The target is a DUF86 domain-containing protein from Methanomethylophilaceae.

Target sequence: MVKGGRELGVLRDNLEWIIRYAEGIEEYRTYFGDDFETFADTEVYQDACYSKINQITQCLDRVASKYPEFYTQNFSMPIGSIKGIRNIISHQYENVDVRIVWRFMTEEIPVWESDARSALMRIDDGGDHSLKSPATKRKGFRELFRKH

Starting minibinder sequence: QKISEEELAEAKEELEEAVENPPPGVSPERAGLWFIFAKAGEVAGELDSSNKLKTLSSLYDQLEEELKRLAQ

All structures and binding outcomes here come from a computational model's assessment of predicted interfaces, and none is measured.

## Design 1: Trp34His

Binder Trp34, in helix 2, packs against target Ser76, Met77, Pro78 and Glu108, with a hydrogen bond to Glu108 and a backbone hydrogen bond to Ser81. With Trp34His, binding is expected to decrease relative to the starting design, which serves as the baseline until a variant improves on it. Histidine keeps both hydrogen bonds but packs only against target Met77 and Pro78, suggesting that the larger ring's surface matters.

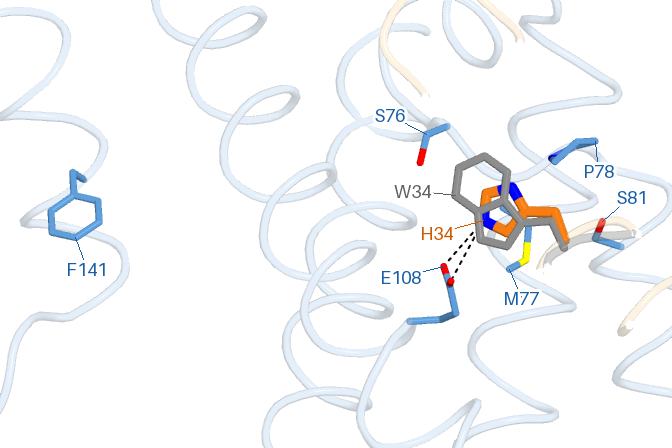
Trp34His beside target Ser76, Met77, Pro78 and Glu108, with the old side chain gray, the new one orange and target residues blue. Throughout, dashed lines are the polar contacts of just the one model drawn; a bond that most other predictions lack is treated as absent in the text.

## Design 2: Trp34Tyr

Trp34Tyr places a different aromatic ring where tryptophan meets target Ser76, Met77, Pro78 and Glu108. We would expect weaker binding than the baseline's, and the change is dropped. Tyrosine hydrogen-bonds to target Ser76 and Glu108 but no longer packs against Glu108. The added polar contact apparently cannot replace the broad indole ring.

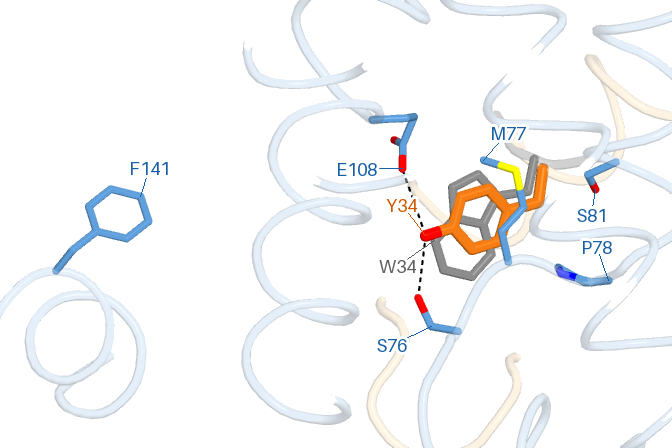
Trp34Tyr beside target Ser76, Met77, Pro78 and Glu108.

## Design 3: Arg30Glu/Asp61Glu

Binder Arg30, in helix 2, forms a salt bridge with target Glu108 and a hydrogen bond to the Glu107 backbone. Binder Asp61, in helix 3, pairs with target Arg99. The prediction for Arg30Glu/Asp61Glu is much worse binding, so the baseline stands. The variant cannot be placed reliably on the target. Repulsion between binder Glu30 and target Glu108 is a plausible cause, although neither change is tested alone.

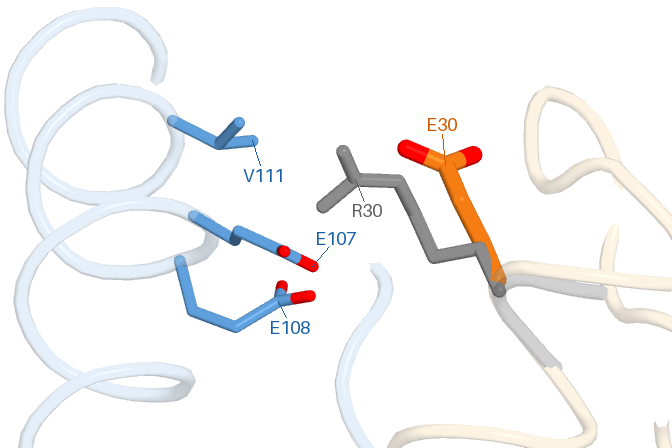
Arg30Glu, laid onto the earlier design's pose, with target Glu107, Glu108 and Val111.

## Design 4: Leu53Ile

Binder Leu53, in helix 3, rests against target Asn95 and Asp97. The Leu53Ile variant is modelled to engage the target less strongly than the baseline and is set aside. Isoleucine contacts target Tyr93 and Val96 instead, and binder Lys52 also loses its packing against target Asn95. Branching nearer the backbone may fit poorly against that asparagine.

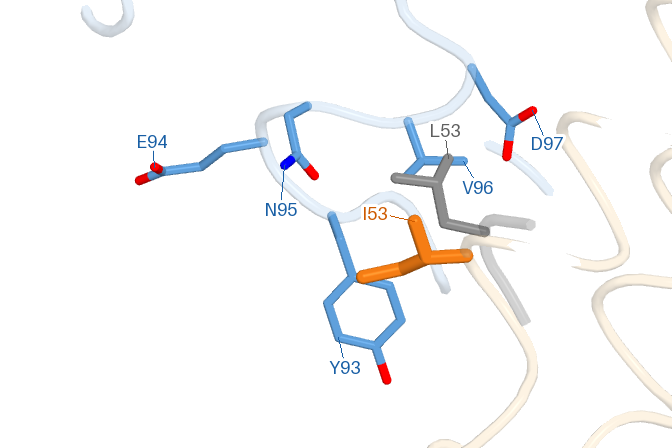
Leu53Ile with target Tyr93, Asn95, Val96 and Asp97.

## Design 5: Leu33Met

Binder Leu33, in helix 2, lies against target Arg103. With Leu33Met, binding is expected to increase, and this design becomes the baseline. Methionine touches the same arginine, so the contacts alone do not explain the gain. Its flexible, unbranched chain may fit more closely along the arginine's aliphatic stem.

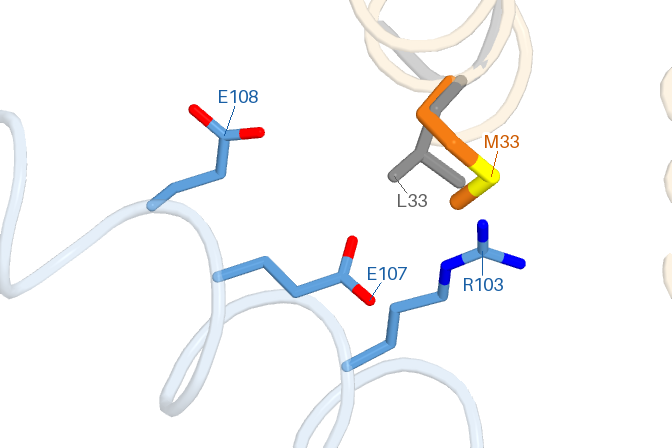
Leu33Met with target Arg103, Glu107 and Glu108.

## Design 6: Trp34His

In the Met33 baseline, binder Trp34 touches target Phe141 and Phe145 as well as its earlier partners. For Trp34His we would expect weaker binding, so tryptophan stays. Histidine reaches neither phenylalanine, and binder Glu14, Glu17 and Pro23 lose contacts with target Leu144 or Phe141. A new hydrogen bond from binder Arg30 to target Ser76 seems insufficient to offset the lost packing.

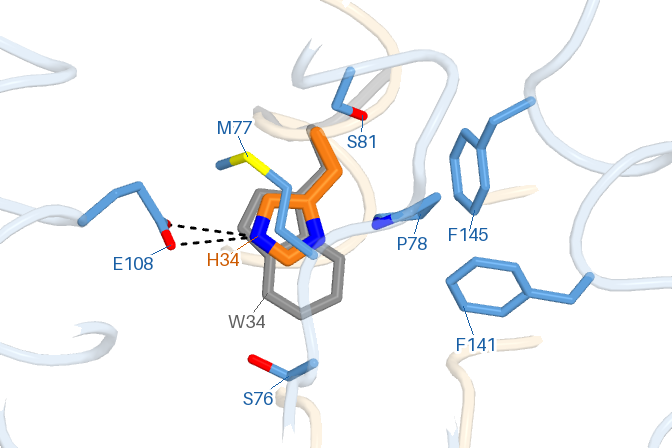
Trp34His with target Met77, Pro78, Glu108, Phe141 and Phe145.

## Design 7: Asn21Trp/Trp34Tyr

Binder Asn21, in a loop, grazes target Arg138 and Phe141, while binder Trp34 spans the target's Met77 and Phe141 patches. Asn21Trp/Trp34Tyr is predicted to bind far worse and is discarded. The new tryptophan finds no stable partner, and the tyrosine lacks the contacts with target Phe141 and Phe145 and the hydrogen bond to Glu108. Design 2 suggests that tyrosine accounts for part of the loss, but the loop change's share is unknown.

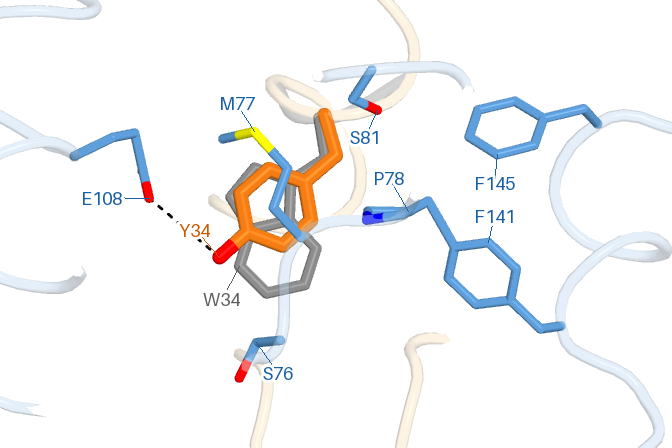
Trp34Tyr with target Met77, Pro78, Glu108, Phe141 and Phe145.

## Design 8: Leu53Lys

Leu53Lys puts a positive charge where the binder's leucine touches target Asn95 and Asp97. The variant is modelled to engage the target about as strongly as the baseline, which is retained. Lysine keeps the Asn95 contact, perhaps through its aliphatic stem, but gives up Asp97 and forms no salt bridge. Together with design 4, this suggests that target Asn95 is the more important partner.

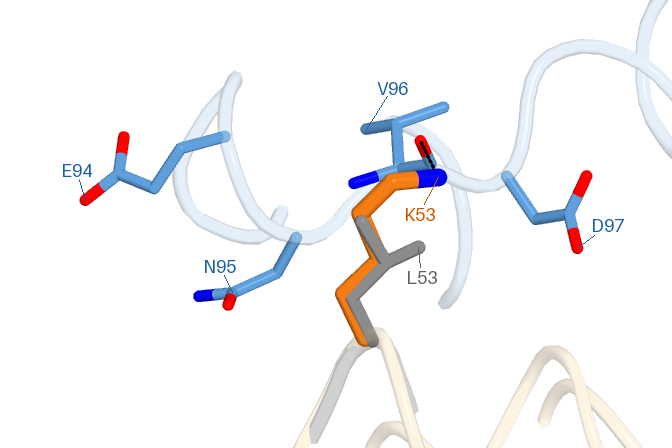
Leu53Lys with target Glu94, Asn95, Val96 and Asp97.

## Design 9: Glu64Gln

Binder Glu64, in helix 3, forms a salt bridge with target Arg103. With Glu64Gln, binding is expected to stay roughly level, and the change is not adopted. Glutamine hydrogen-bonds to the same arginine, and binder Leu56 gains contact with target Ile100. A neutral polar partner appears sufficient here.

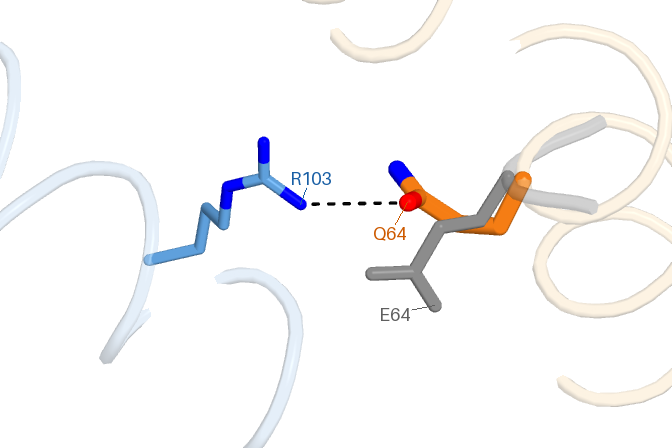
Glu64Gln with target Arg103.

## Design 10: Arg30Ile/Ala31Leu/Ala38Glu/Asp61Val

Binder Arg30 and Asp61 pair with target Glu108 and Arg99, while binder Ala31 and Ala38, in helix 2, sit against target Phe141 and Phe145. For Arg30Ile/Ala31Leu/Ala38Glu/Asp61Val we would expect far weaker binding, and the baseline stands. No dependable bound arrangement emerges. Removing both salt bridges and crowding the phenylalanines could each contribute, but their effects cannot be separated.

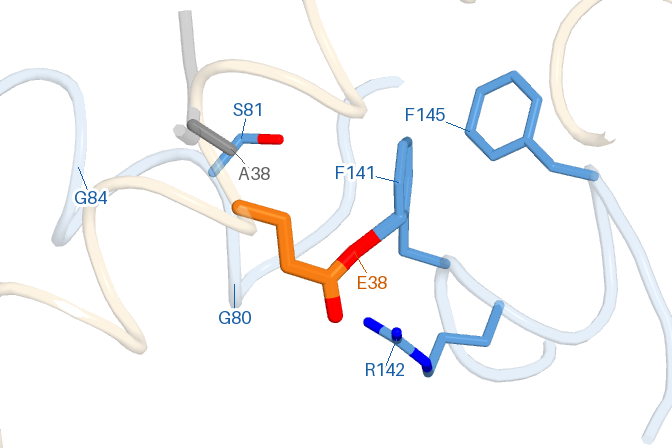
Ala38Glu with target Gly80, Ser81, Phe141 and Phe145.

## Design 11: Ala18Gly/Pro23Leu

Binder Ala18, in helix 1, lightly contacts target Phe141 and Leu144, and the binder's loop residue Pro23 rests on Phe141. The prediction for Ala18Gly/Pro23Leu is much worse binding, so neither change is kept. Leucine still touches target Phe141, but the binder shifts: its Glu14 and Glu17 leave target Leu144, and its Trp34 leaves Phe141. Adding a helical glycine and removing a proline may both loosen this segment.

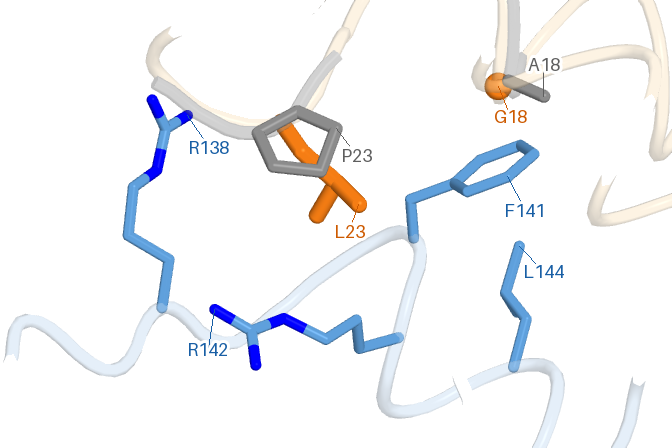
Ala18Gly/Pro23Leu with target Arg138, Phe141, Arg142 and Leu144.

## Design 12: Asn21Arg/Ala40Glu/Tyr60Val/Asp61Tyr

Binder Asn21 grazes target Arg138 and Phe141, and binder Ala40, in helix 2, just reaches target Ile88 and Ile100. In binder helix 3, Tyr60 packs against target Arg99 and Ile100, and Asp61 pairs with that arginine. Asn21Arg/Ala40Glu/Tyr60Val/Asp61Tyr is modelled to engage the target far less strongly than the baseline and is dropped. The binder shifts, and although its Glu40 meets target Asn87 and Ile88, the other new residues hold no lasting contacts. Losing the helix 3 anchor is a likely contributor.

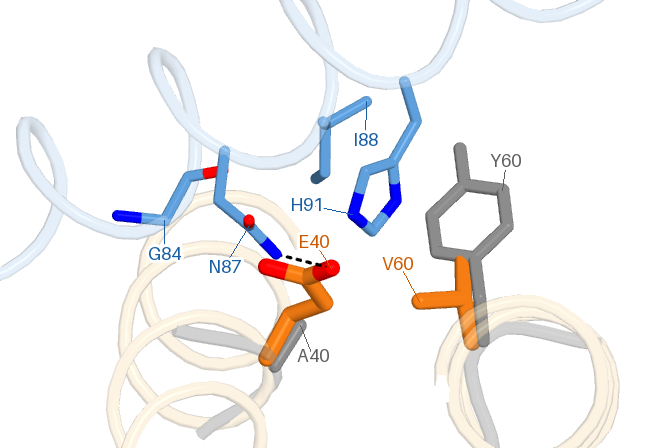
Ala40Glu/Tyr60Val, with the old binder laid onto the new pose, near target Gly84, Asn87, Ile88 and His91.

## Design 13: Phe37Tyr/Leu53Lys

Binder Phe37, in helix 2, sits among target Ser81, Ile85, Ile100 and Phe104, and binder Leu53 touches target Asn95 and Asp97. With Phe37Tyr/Leu53Lys, binding is expected to increase, and both changes enter the baseline. Tyrosine preserves the ring's packing and adds a hydrogen bond to the target's Phe104 backbone, while lysine keeps only Asn95. Because Leu53Lys alone is about neutral, the gain probably comes from the tyrosine hydroxyl finding a polar partner in a largely hydrophobic pocket.

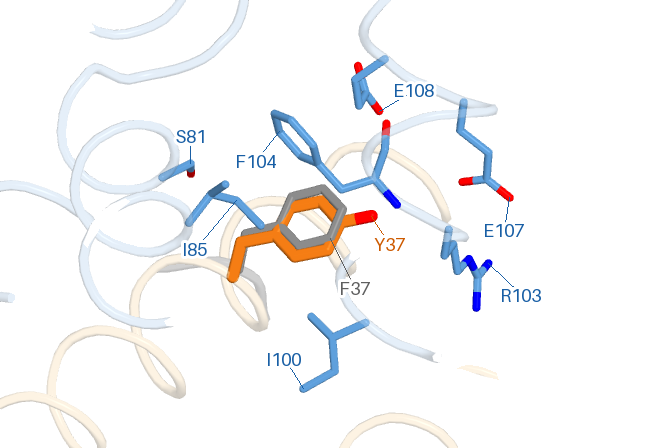
Phe37Tyr with target Ser81, Ile85, Ile100 and Phe104.

## Design 14: Pro24Ser/Tyr37Phe/Ala44Asp/Lys53Asn

The binder's loop residue Pro24 brushes target Lys137, and its Ala44, in helix 2, skims target Asn87, Ile88 and His91. Binder Tyr37 and Lys53 hold the contacts just described. For Pro24Ser/Tyr37Phe/Ala44Asp/Lys53Asn we would expect far weaker binding, leaving the baseline unchanged. The aspartate hydrogen-bonds to target His91, but the bond to target Phe104 disappears, binder Asn53 scarcely reaches target Asn95, and binder Ser57 loses its bond to target Asp97. These losses plausibly add up.

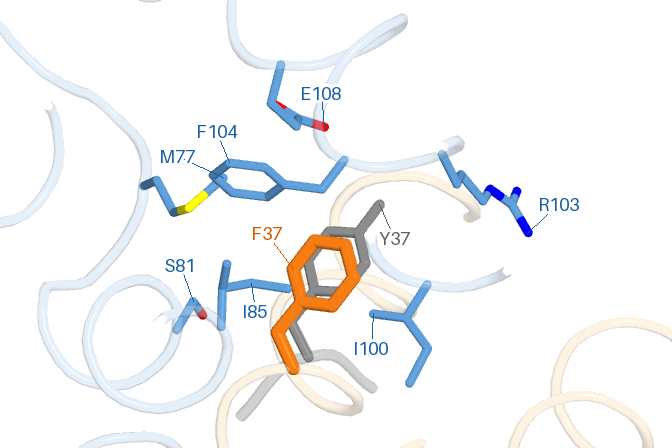
Tyr37Phe with target Ser81, Ile85, Ile100 and Phe104.

## Design 15: Trp34His/Lys68Glu

Binder Trp34 still spans the target's Met77 and Phe141 patches, whereas binder Lys68, in helix 3, has no consistent target partner. Trp34His/Lys68Glu is predicted to bind worse and is not retained. The glutamate finds no partner either, while binder positions 23, 31, 34 and 35 lose packing against target Phe141 or Phe145. The resemblance to design 6 points to histidine as the likely cause.

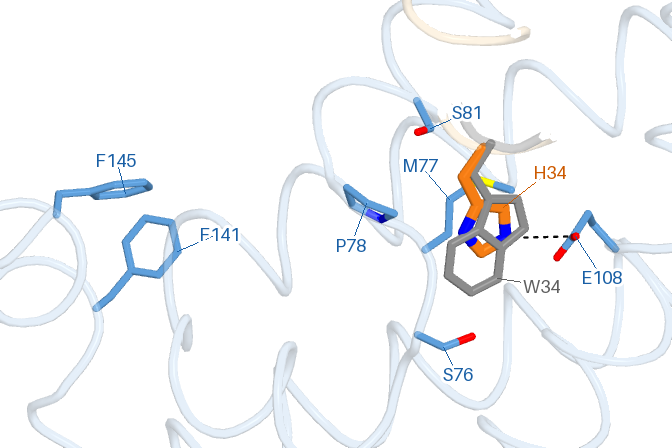
Trp34His with target Ser76, Met77, Pro78, Phe141 and Phe145.

## Design 16: Tyr37Trp/Glu42Gln/Lys53Leu/Tyr60Asp

In binder helix 2, Tyr37 hydrogen-bonds to the backbone of target Phe104, and Glu42 to target His148. In helix 3, Lys53 touches target Asn95, and Tyr60 touches target Arg99 and Ile100. Tyr37Trp/Glu42Gln/Lys53Leu/Tyr60Asp is modelled to engage the target much less strongly than the baseline and is discarded. Tryptophan packs broadly, but both hydrogen bonds are gone, and binder Asp60 lies close to target Asp97. Repulsion between these acids may compound the lost bonds.

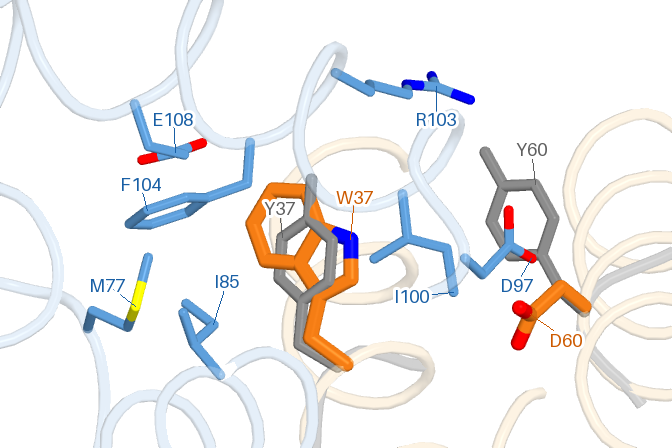
Tyr37Trp/Tyr60Asp with target Ile85, Asp97, Ile100, Arg103 and Phe104.

## Design 17: Trp34His/Ser49Glu

Binder Ser49, in helix 3, makes no persistent target contact, while binder Trp34 has its broad packing around target Met77 and Phe141. With Trp34His/Ser49Glu, binding is expected to stay about level with the baseline, which remains in place. Histidine again gives up the target phenylalanines, but glutamate hydrogen-bonds to target Ser90 and Asn95 and packs against Gln92. Its longer reach to this polar loop probably offsets the histidine's cost.

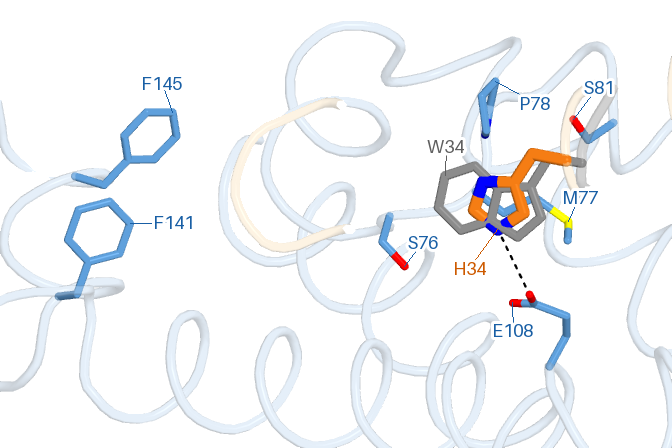
Trp34His with target Met77, Ser81, Glu108, Phe141 and Phe145.

## Design 18: Trp34His/Ala40Leu/Gly45Gln/Ser49Glu

This design combines the previous pair with changes in binder helix 2 at Ala40, which touches target Ile88, and Gly45, which grazes target His91. For Trp34His/Ala40Leu/Gly45Gln/Ser49Glu we would expect stronger binding than the baseline's, and all four changes are kept. Leucine packs against target Ile88 and Ile100, glutamine lies against Asn87, and glutamate hydrogen-bonds to Ser90. Comparison with design 17 suggests that the leucine and glutamine, singly or together, supply the gain by filling space that small residues leave open. Histidine may simply be tolerated.

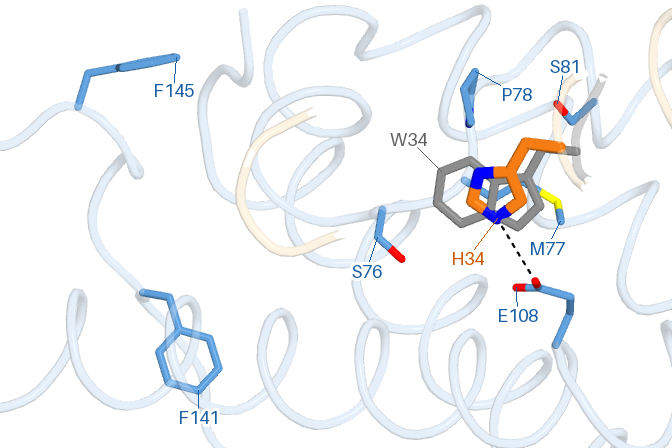
Trp34His with target Ser76, Met77, Pro78, Glu108 and Phe141.

## The resulting binder

Design 18 is the best overall and is predicted to bind far better than the starting design, with a confidently modelled interface. It carries Leu33Met/Trp34His/Phe37Tyr/Ala40Leu/Gly45Gln/Ser49Glu/Leu53Lys.

Final sequence: QKISEEELAEAKEELEEAVENPPPGVSPERAGMHFIYAKLGEVAQELDESNKKKTLSSLYDQLEEELKRLAQ

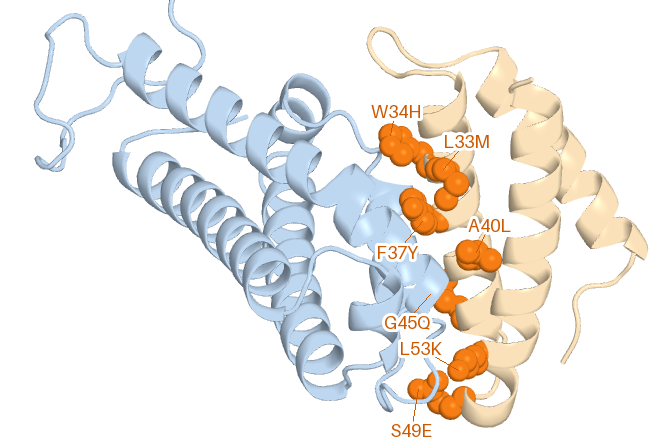
The final complex, with the target pale blue, the binder pale orange and side chains that differ from the start as orange spheres.

The predictions favor an interface carried by binder helices 2 and 3. In helix 2, they favor tyrosine at 37, which packs against target Ile85, Ile100 and Phe104 while bonding to the backbone, and methionine at 33 against target Arg103. Leucine at 40 and glutamine at 45, tested together, suit target Ile88 and Asn87. At 34, tryptophan is preferred in every single-change comparison, although it is untested with the final combination.

In helix 3, the predictions favor glutamate at 49 reaching target Ser90, leucine or lysine at 53 against target Asn95, and glutamate or glutamine at 64 facing target Arg103. Binder Arg30, Tyr60 and Asp61 appear worth preserving opposite target Glu108, Ile100 and Arg99, though that evidence comes only from combined changes.

The predictions disfavor isoleucine at binder position 53 and a smaller ring at 34 without compensating contacts. Less certainly, they disfavor acids placed beside target Glu108 or Asp97, bulky residues at binder positions 31 and 38, and changes that loosen the binder's first helix and the following loop.